# Changing an antibody Fv against a helix-turn-helix regulator

The target is a helix-turn-helix transcriptional regulator from Candidatus Fermentithermobacillaceae bacterium, possibly a single domain of it.

Target sequence: MNRFSPSRLRTALQKSGMNQAELAGKMGVSRAALSRILRGLRSPNSRFIAALKRGFPNLPMEYFFEIRPPKEERPGRK

Starting heavy (HC) and light (LC) chains, each numbered sequentially: VH: EVQLVESGGGLVQPGGSLRLSCAASEFTFSSYDMSWVRQAPGKGLEWVSVIFKDGFPLYADSVKGRFTISRDSSKNTLYLQMNSLRAEDTAVYYCARDTFFNPLDYWGQGTLVTVSS VL: DIQMTQPPSPLFASVGDRVTITCRASQSIYKSLAWYQQKPGKAPKLLIYKASNLHSGVPSRFSGSGSETEFTLTISSLQPDDFATYYCQQQNFFYYTFGQGTKVEIK

Modelled complex:
């Protein structure tokens, strides 16, 4: 199951040279929402995920999600 | 100091395959993104591919689908598998370390790939 | 993709000259630009990152400026060691694009 990665979003922001306010403006999202998602305090909704394309038009969307290997076991998984 | 040593270049026919290696030392390999950059004889620099420290790869459009970048942190080695080679892939191939602030801050000396009949 | 345009090569100059090399991006890259120096038979060396920051060990006669789409590398007083080819490279995204290079040759 693929999960959104705040750390990959932080890396993309850092490599772009934008600050959070600039990225929020480019994405069309509030600075507060971006800050919480960057810190992992809030999961992105579908509008935020769609907005990532405006912020980073040259990145494949898959970059922002962890690709999990086929799972054998984790505690509590069956 | 950071050392990057490329190997595996040579002469190959169009349609052939070649695997390049880049041996890294004197830094924590697993903490850095790594890129391949090529330079055709007498021409400028062309970025080929990057692999992030978490293993996520990106490719230039000119090589997408034909080249595969990979890394093995247990061997401190970066790889480039090149398939379906064309004459326009002829170049010196450099590996380079990518950093948070200083992109491509250290380069190897390169390895020559020649694709010709 | 973002195209990076440098002036035609070669650029002729004499030791002691102030040399200015420009680089234009086809769309805004903010300040995400690097400059590299390359001599024949050698790998490129990083000079400037994020448009204006001098990489460790680079002589202070090198400086960079600019933002958005227009960038400049300046050599304040050209030295014999500075005859080389200079490439700009955009850092804005993970897809790096280089300019075609500007060769600085002795006048």

All structures and binding effects here were computed, so experiments might show something different.

## Design 1: HC Asp54Asn/Phe56Val, LC Asn92Thr

These changes were predicted to weaken binding, and the starting design remained the lead. In CDR-H2, Asp54 had formed a salt bridge with target Arg8, while Phe56 lay against target Pro60, Glu62 and Tyr63. LC Asn92 had only grazed target Ser16. No reliable pose emerged, but losing a charge and an aromatic ring plausibly hurt.

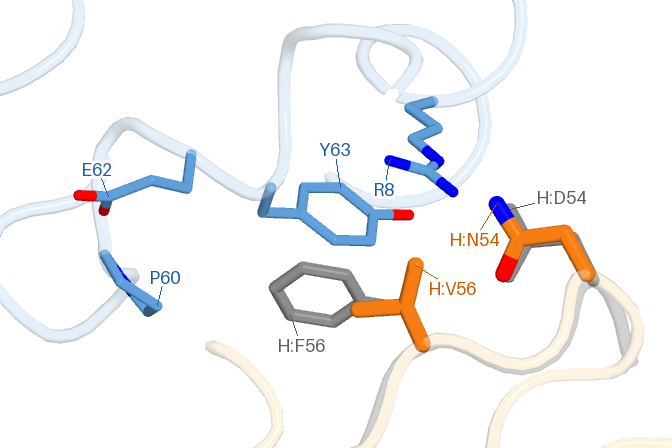
HC Asp54Asn/Phe56Val overlaid on the earlier pose by target Arg8, Pro60, Glu62 and Tyr63, with old side chains gray, new ones orange and target residues blue. Only one of the repeated predictions is pictured each time, with dashes for its possible hydrogen bonds; the discussion ignores those that don't recur across predictions.

## Design 2: HC Phe100Tyr, LC Tyr95His

The predicted effect was neutral, leaving the lead unchanged. In CDR-H3, Tyr100 kept phenylalanine's contact with target Gln14 and also reached Lys15. In CDR-L3, His95 barely met target Asn58, where tyrosine had packed. A gain and a loss may have cancelled, or neither mattered much.

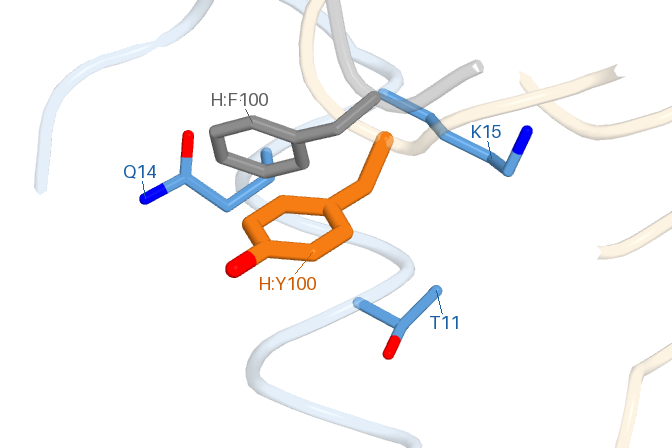
HC Phe100Tyr near target Thr11, Gln14 and Lys15.

## Design 3: HC Phe100Ile, LC Lys31Thr/Asn92Ser

This combination was predicted to strengthen binding and became the current lead. HC Ile100 touched target Thr11 as well as Gln14, so a branched aliphatic group may suit this helix face. LC Ser92 replaced a glancing contact with hydrogen bonds to the backbone of target Ser16. LC position 31 made no lasting contact either way, and no change could be credited individually.

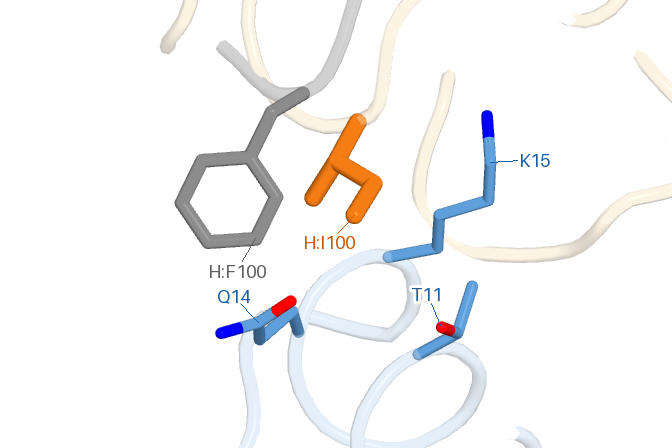
HC Phe100Ile beside target Thr11, Gln14 and Lys15.

## Design 4: HC Phe56Asn/Phe101Trp, LC Ser32Ala

The modelled interaction got much weaker, and design 3 stayed ahead. HC Phe56 had covered target Arg8, Pro60, Glu62 and Tyr63, whereas HC Phe101 had no stable contact and LC Ser32 merely brushed target Lys15 to Gly17. Without a dependable new pose the cause was uncertain, though small, polar asparagine seemed a poor substitute for the ring.

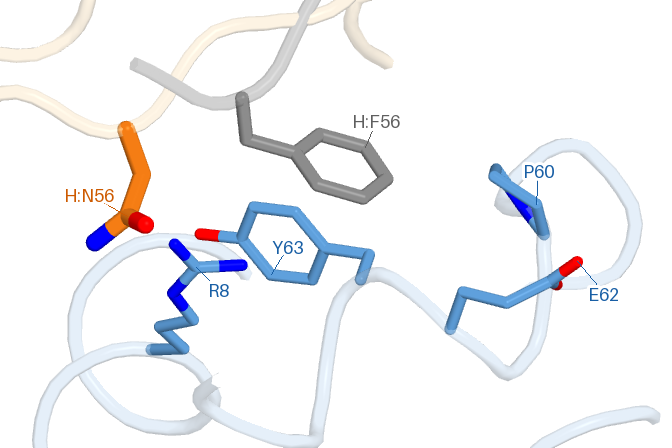
HC Phe56Asn with target Arg8, Pro60, Glu62 and Tyr63.

## Design 5: HC Asn102Ser, LC Ser92Gly

This pair came out ahead in the prediction and was carried forward. LC Gly92 only skimmed target Lys15 and Ser16, giving up serine's hydrogen bonds. However, LC Lys50 in CDR-L2 now bonded to the Lys15 backbone, and LC Tyr96 packed against that residue. Glycine may have let the light chain settle differently, although HC position 102, without steady contact before or after, could have helped indirectly.

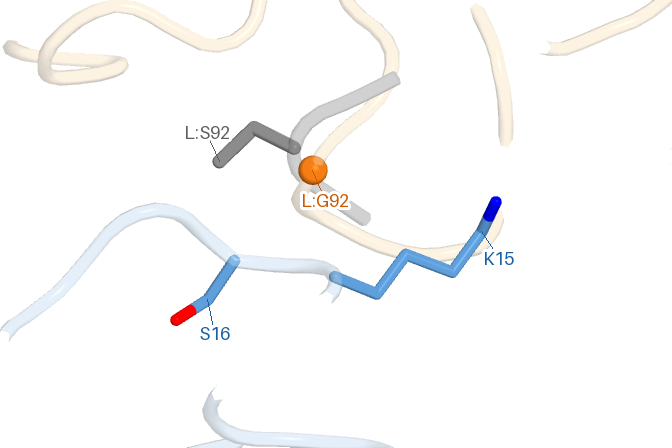
LC Ser92Gly next to target Lys15 and Ser16.

## Design 6: HC Asp33Glu/Asp54Asn

The predicted effect was negative, so design 5 remained the lead. Neutral Asn54 still rested against target Arg8 but could not form the salt bridge, a likely cost. Neither acid at CDR-H1 position 33 held a steady contact, and LC Lys50 lost its bond to target Lys15.

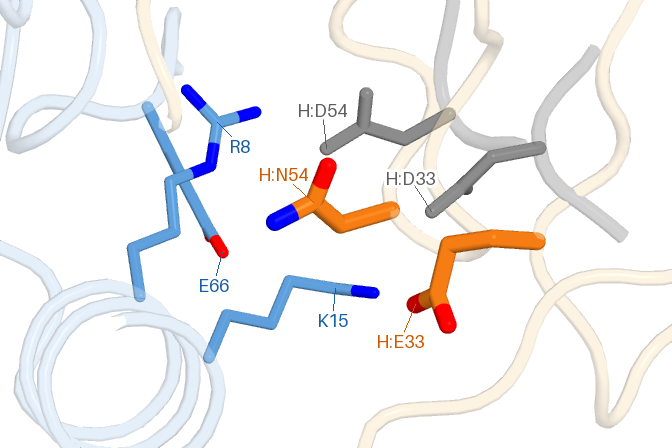
HC Asp33Glu/Asp54Asn with target Arg8, Lys15 and Glu66.

## Design 7: HC Asp54Thr, LC Gln91Trp/Phe94Asp

These changes were predicted to be very harmful and were dropped. HC Asp54 had paired with target Arg8, LC Gln91 had grazed target Lys15, and LC Phe94 had nestled against target Ala12, Lys15 and Leu59. The new pose was unresolved. The missing salt bridge, tryptophan's bulk or a charge on a largely nonpolar patch could each have contributed.

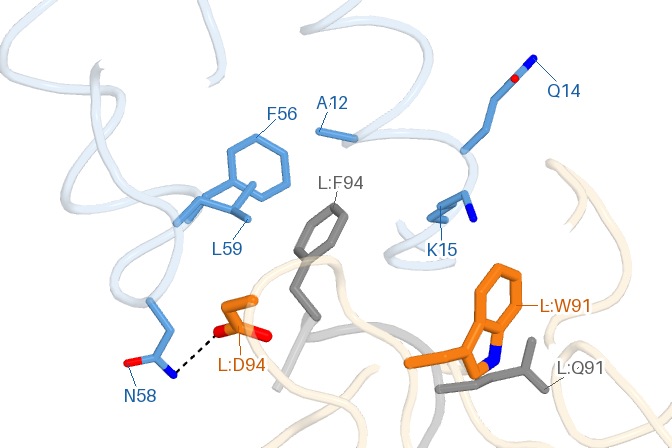
LC Gln91Trp/Phe94Asp near target Ala12, Lys15 and Leu59.

## Design 8: HC Phe52Leu, LC Tyr95Thr

The modelled interaction got much stronger, making this the current lead. In CDR-H2, Leu52 preserved the packing against target Tyr63. LC Thr95 hardly touched target Asn58, surrendering tyrosine's packing and hydrogen bond there. Elsewhere, LC Gln91 gained a backbone hydrogen bond to target Lys15, while LC Phe94 left target Ala12. Smaller side chains may have eased the fit, but the contacts did not explain so large a gain.

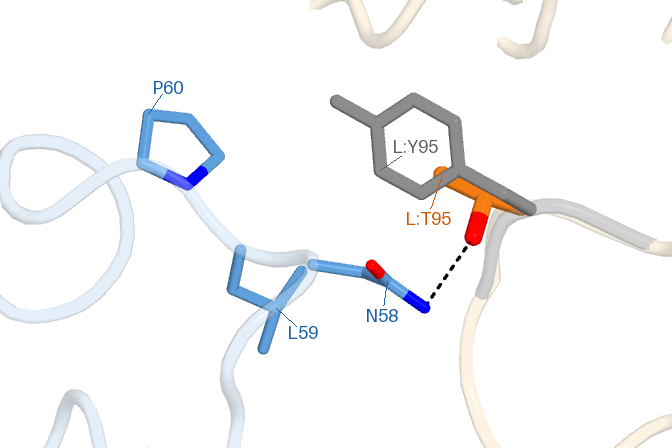
LC Tyr95Thr beside target Asn58, Leu59 and Pro60.

## Design 9: HC Lys53Glu/Asp54Asn

This design fell far behind the current lead in the prediction. Lys53 had made no lasting contact, while Asp54 had paired with target Arg8. No trustworthy pose was found, but an acid at the neighboring position evidently did not make up for the lost aspartate.

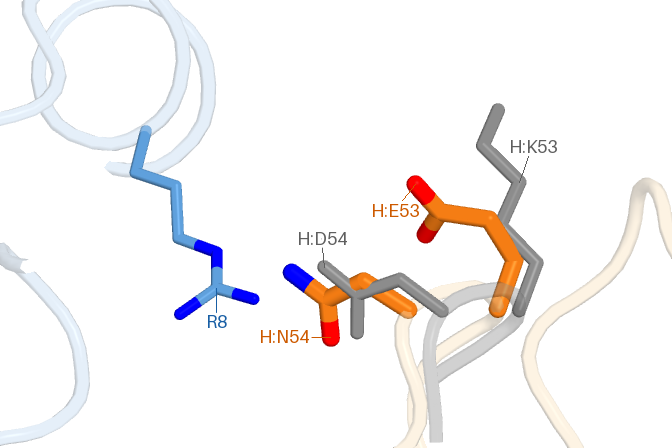
HC Lys53Glu/Asp54Asn overlaid on the earlier pose near target Arg8.

## Design 10: HC Asp54Asn/Phe56Val

The pair was predicted to weaken binding greatly and was not kept. Asn54 touched target Arg8 without a salt bridge, and Val56 retained Pro60 but lost Glu62 and Tyr63, probably for lack of reach. HC Ile100, LC Lys50 and LC Gln91 also released target Lys15. New contacts, including a salt bridge from HC Asp98 to that lysine, did not compensate.

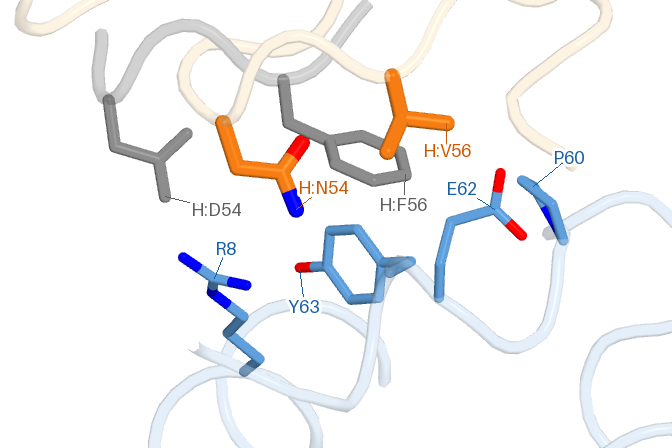
HC Asp54Asn/Phe56Val with target Arg8, Pro60, Glu62 and Tyr63.

## Design 11: HC Lys53Glu, LC Phe93Asn

The predicted effect was strongly negative, and the lead stood. LC Phe93 had packed against target Ser16 and Phe56, whereas Asn93 only brushed Asn58, suggesting that the aromatic contact mattered. HC Ile100 and LC Gln91 also lost target Lys15. HC position 53 had no steady partner with either residue, though its charge reversal may have added to the damage.

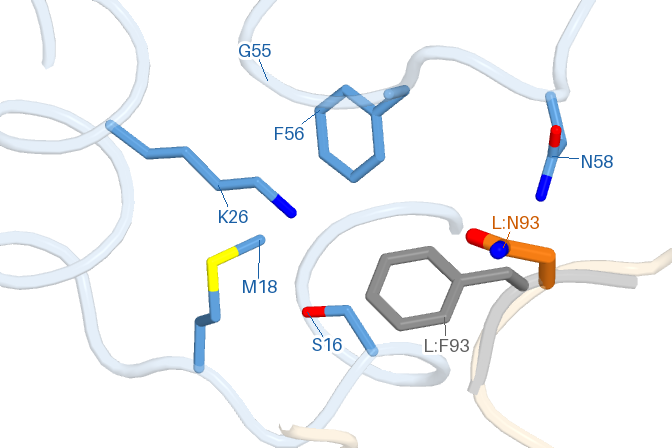
LC Phe93Asn near target Ser16, Phe56 and Asn58.

## Design 12: HC Leu58Arg, LC Tyr30Gly

These changes came out far behind in the prediction and were discarded. HC Leu58 in CDR-H2 had lain against target Leu59 and Pro60, and LC Tyr30 in CDR-L1 against target Gly17, Met18 and Glu22. No clear pose resulted. Arginine probably suited the nonpolar loop poorly, and glycine offered no side chain to pack.

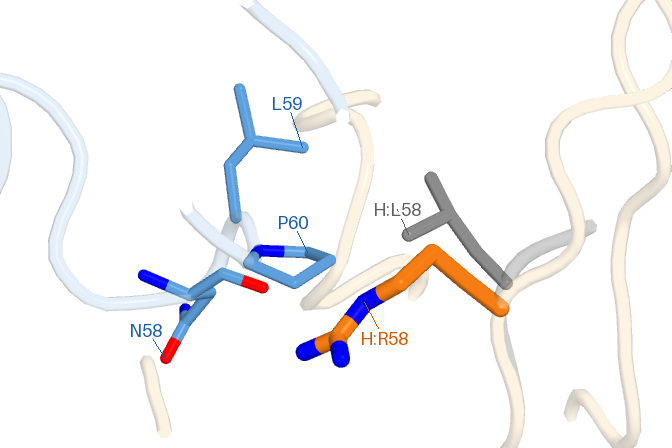
HC Leu58Arg overlaid on the earlier pose by target Asn58, Leu59 and Pro60.

## Design 13: LC Gly92Ser/Phe93Asn

The modelled interaction got weaker, so the lead was retained. In the lead, Gly92 formed a backbone-to-backbone hydrogen bond with target Ser16, but Ser92 simply rested against it. Asn93 again traded packing on target Ser16 and Phe56 for a faint touch on Asn58, and LC Gln91 lost its bond to target Lys15. CDR-L3 appeared to have loosened its hold.

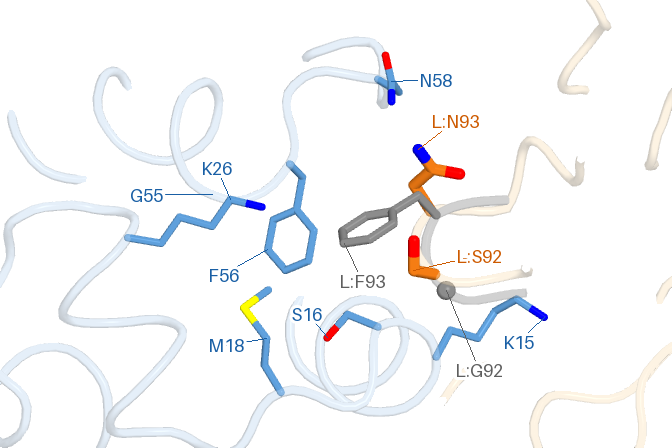
LC Gly92Ser/Phe93Asn with target Lys15, Ser16, Phe56 and Asn58.

## Design 14: HC Leu52Phe/Asp54Asn

This pair was predicted to be harmful and was set aside. Phe52 reached target Leu59 as well as Tyr63, but Asn54 lacked the salt bridge to Arg8. LC Lys50, Gln91 and Gly92 lost their hydrogen bonds to target Lys15 and Ser16. These losses apparently outweighed gains such as a salt bridge between HC Asp33 and target Lys15.

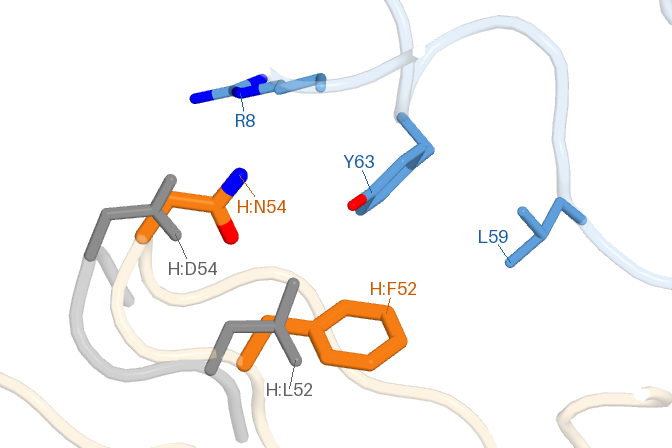
HC Leu52Phe/Asp54Asn near target Arg8, Leu59 and Tyr63.

## Design 15: HC Asp33Glu/Leu52Phe/Asp54Asn

Together these were predicted to weaken binding, leaving the lead in place. Glu33 and HC Asp98 formed new salt bridges with target Lys15, and Phe52 touched that lysine alongside Tyr63. Yet Asn54 only packed against target Arg8, and LC Ser32, Lys50 and Gln91 lost hydrogen bonds to target Lys15 and Ser16. Pairing charges with Lys15 seemed an inadequate replacement.

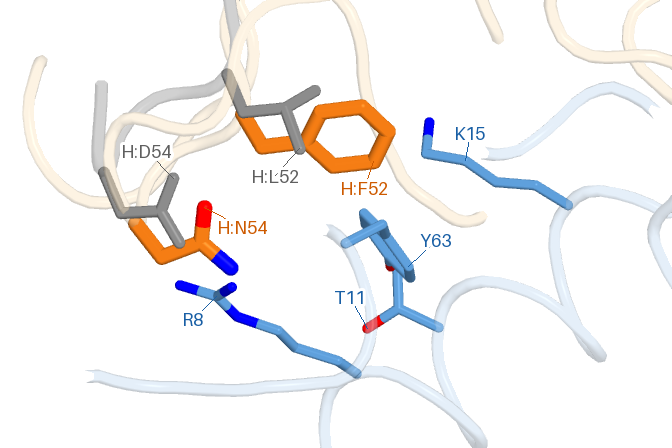
HC Leu52Phe/Asp54Asn with target Arg8, Thr11, Lys15 and Tyr63.

## Design 16: HC Asp33Glu/Asp54Asn

On the current lead, this pair also came out behind in the prediction and was rejected. Position 33 lacked a steady contact with either residue, and Asn54 scarcely reached target Arg8, again pointing to the lost salt bridge.

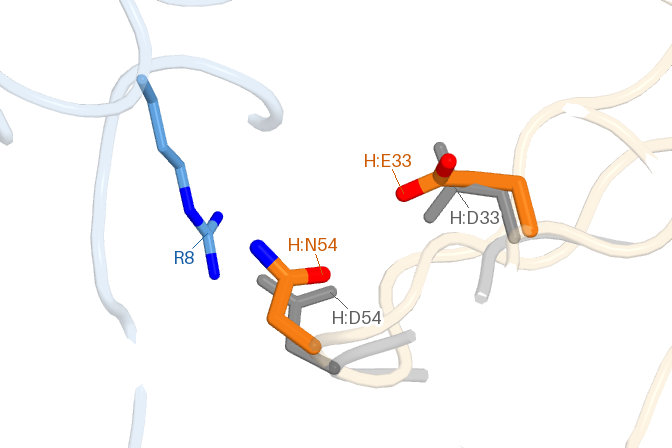
HC Asp33Glu/Asp54Asn with target Arg8.

## The final design

Design 8 was the best overall, carrying HC Phe52Leu/Phe100Ile/Asn102Ser and LC Lys31Thr/Asn92Gly/Tyr95Thr. It was predicted to bind much more strongly than the start, with moderate confidence in the modelled interface.

Final sequences: VH: EVQLVESGGGLVQPGGSLRLSCAASEFTFSSYDMSWVRQAPGKGLEWVSVILKDGFPLYADSVKGRFTISRDSSKNTLYLQMNSLRAEDTAVYYCARDTIFSPLDYWGQGTLVTVSS VL: DIQMTQPPSPLFASVGDRVTITCRASQSIYTSLAWYQQKPGKAPKLLIYKASNLHSGVPSRFSGSGSETEFTLTISSLQPDDFATYYCQQQGFFTYTFGQGTKVEIK

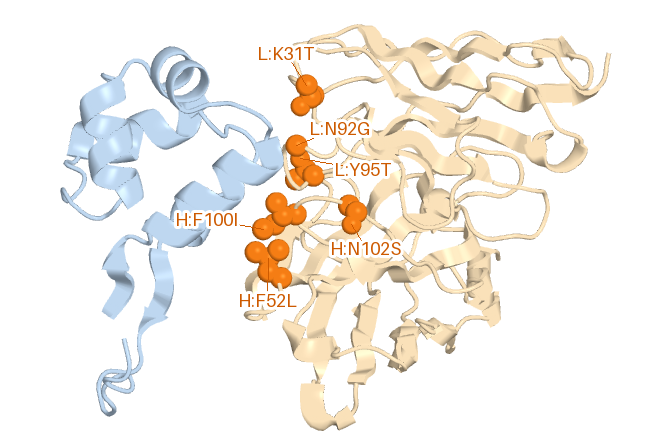
The final complex, with the target pale blue, the binder pale orange and side chains that differ from the start as orange spheres.

## What this target wants from a binder

The predictions favored an acid at HC position 54, facing target Arg8. Every design without that aspartate fell behind, although it was never changed alone.

They also favored nonpolar packing across target Phe56 and Leu59 to Tyr63, supplied by aromatic HC Phe56, LC Phe93 and LC Phe94 and aliphatic HC Leu52 and Leu58. HC Ile100 covered the helix at target Thr11, Gln14 and Lys15, while LC Tyr30 covered target Gly17, Met18 and Glu22.

At the end of that helix, the favored arrangement had LC Ser32, Lys50, Gln91, Gly92 and Tyr96 hydrogen-bonding to target Gln14, Lys15 and Ser16, often through backbone atoms. Small residues at LC positions 92 and 95 accompanied predicted gains.

Because changes came in groups, their individual effects remain inferences. Still, the predictions argued against neutralizing HC Asp54, stripping the rings from HC Phe56 or LC Tyr30, Phe93 and Phe94, and putting charges on the nonpolar contacts.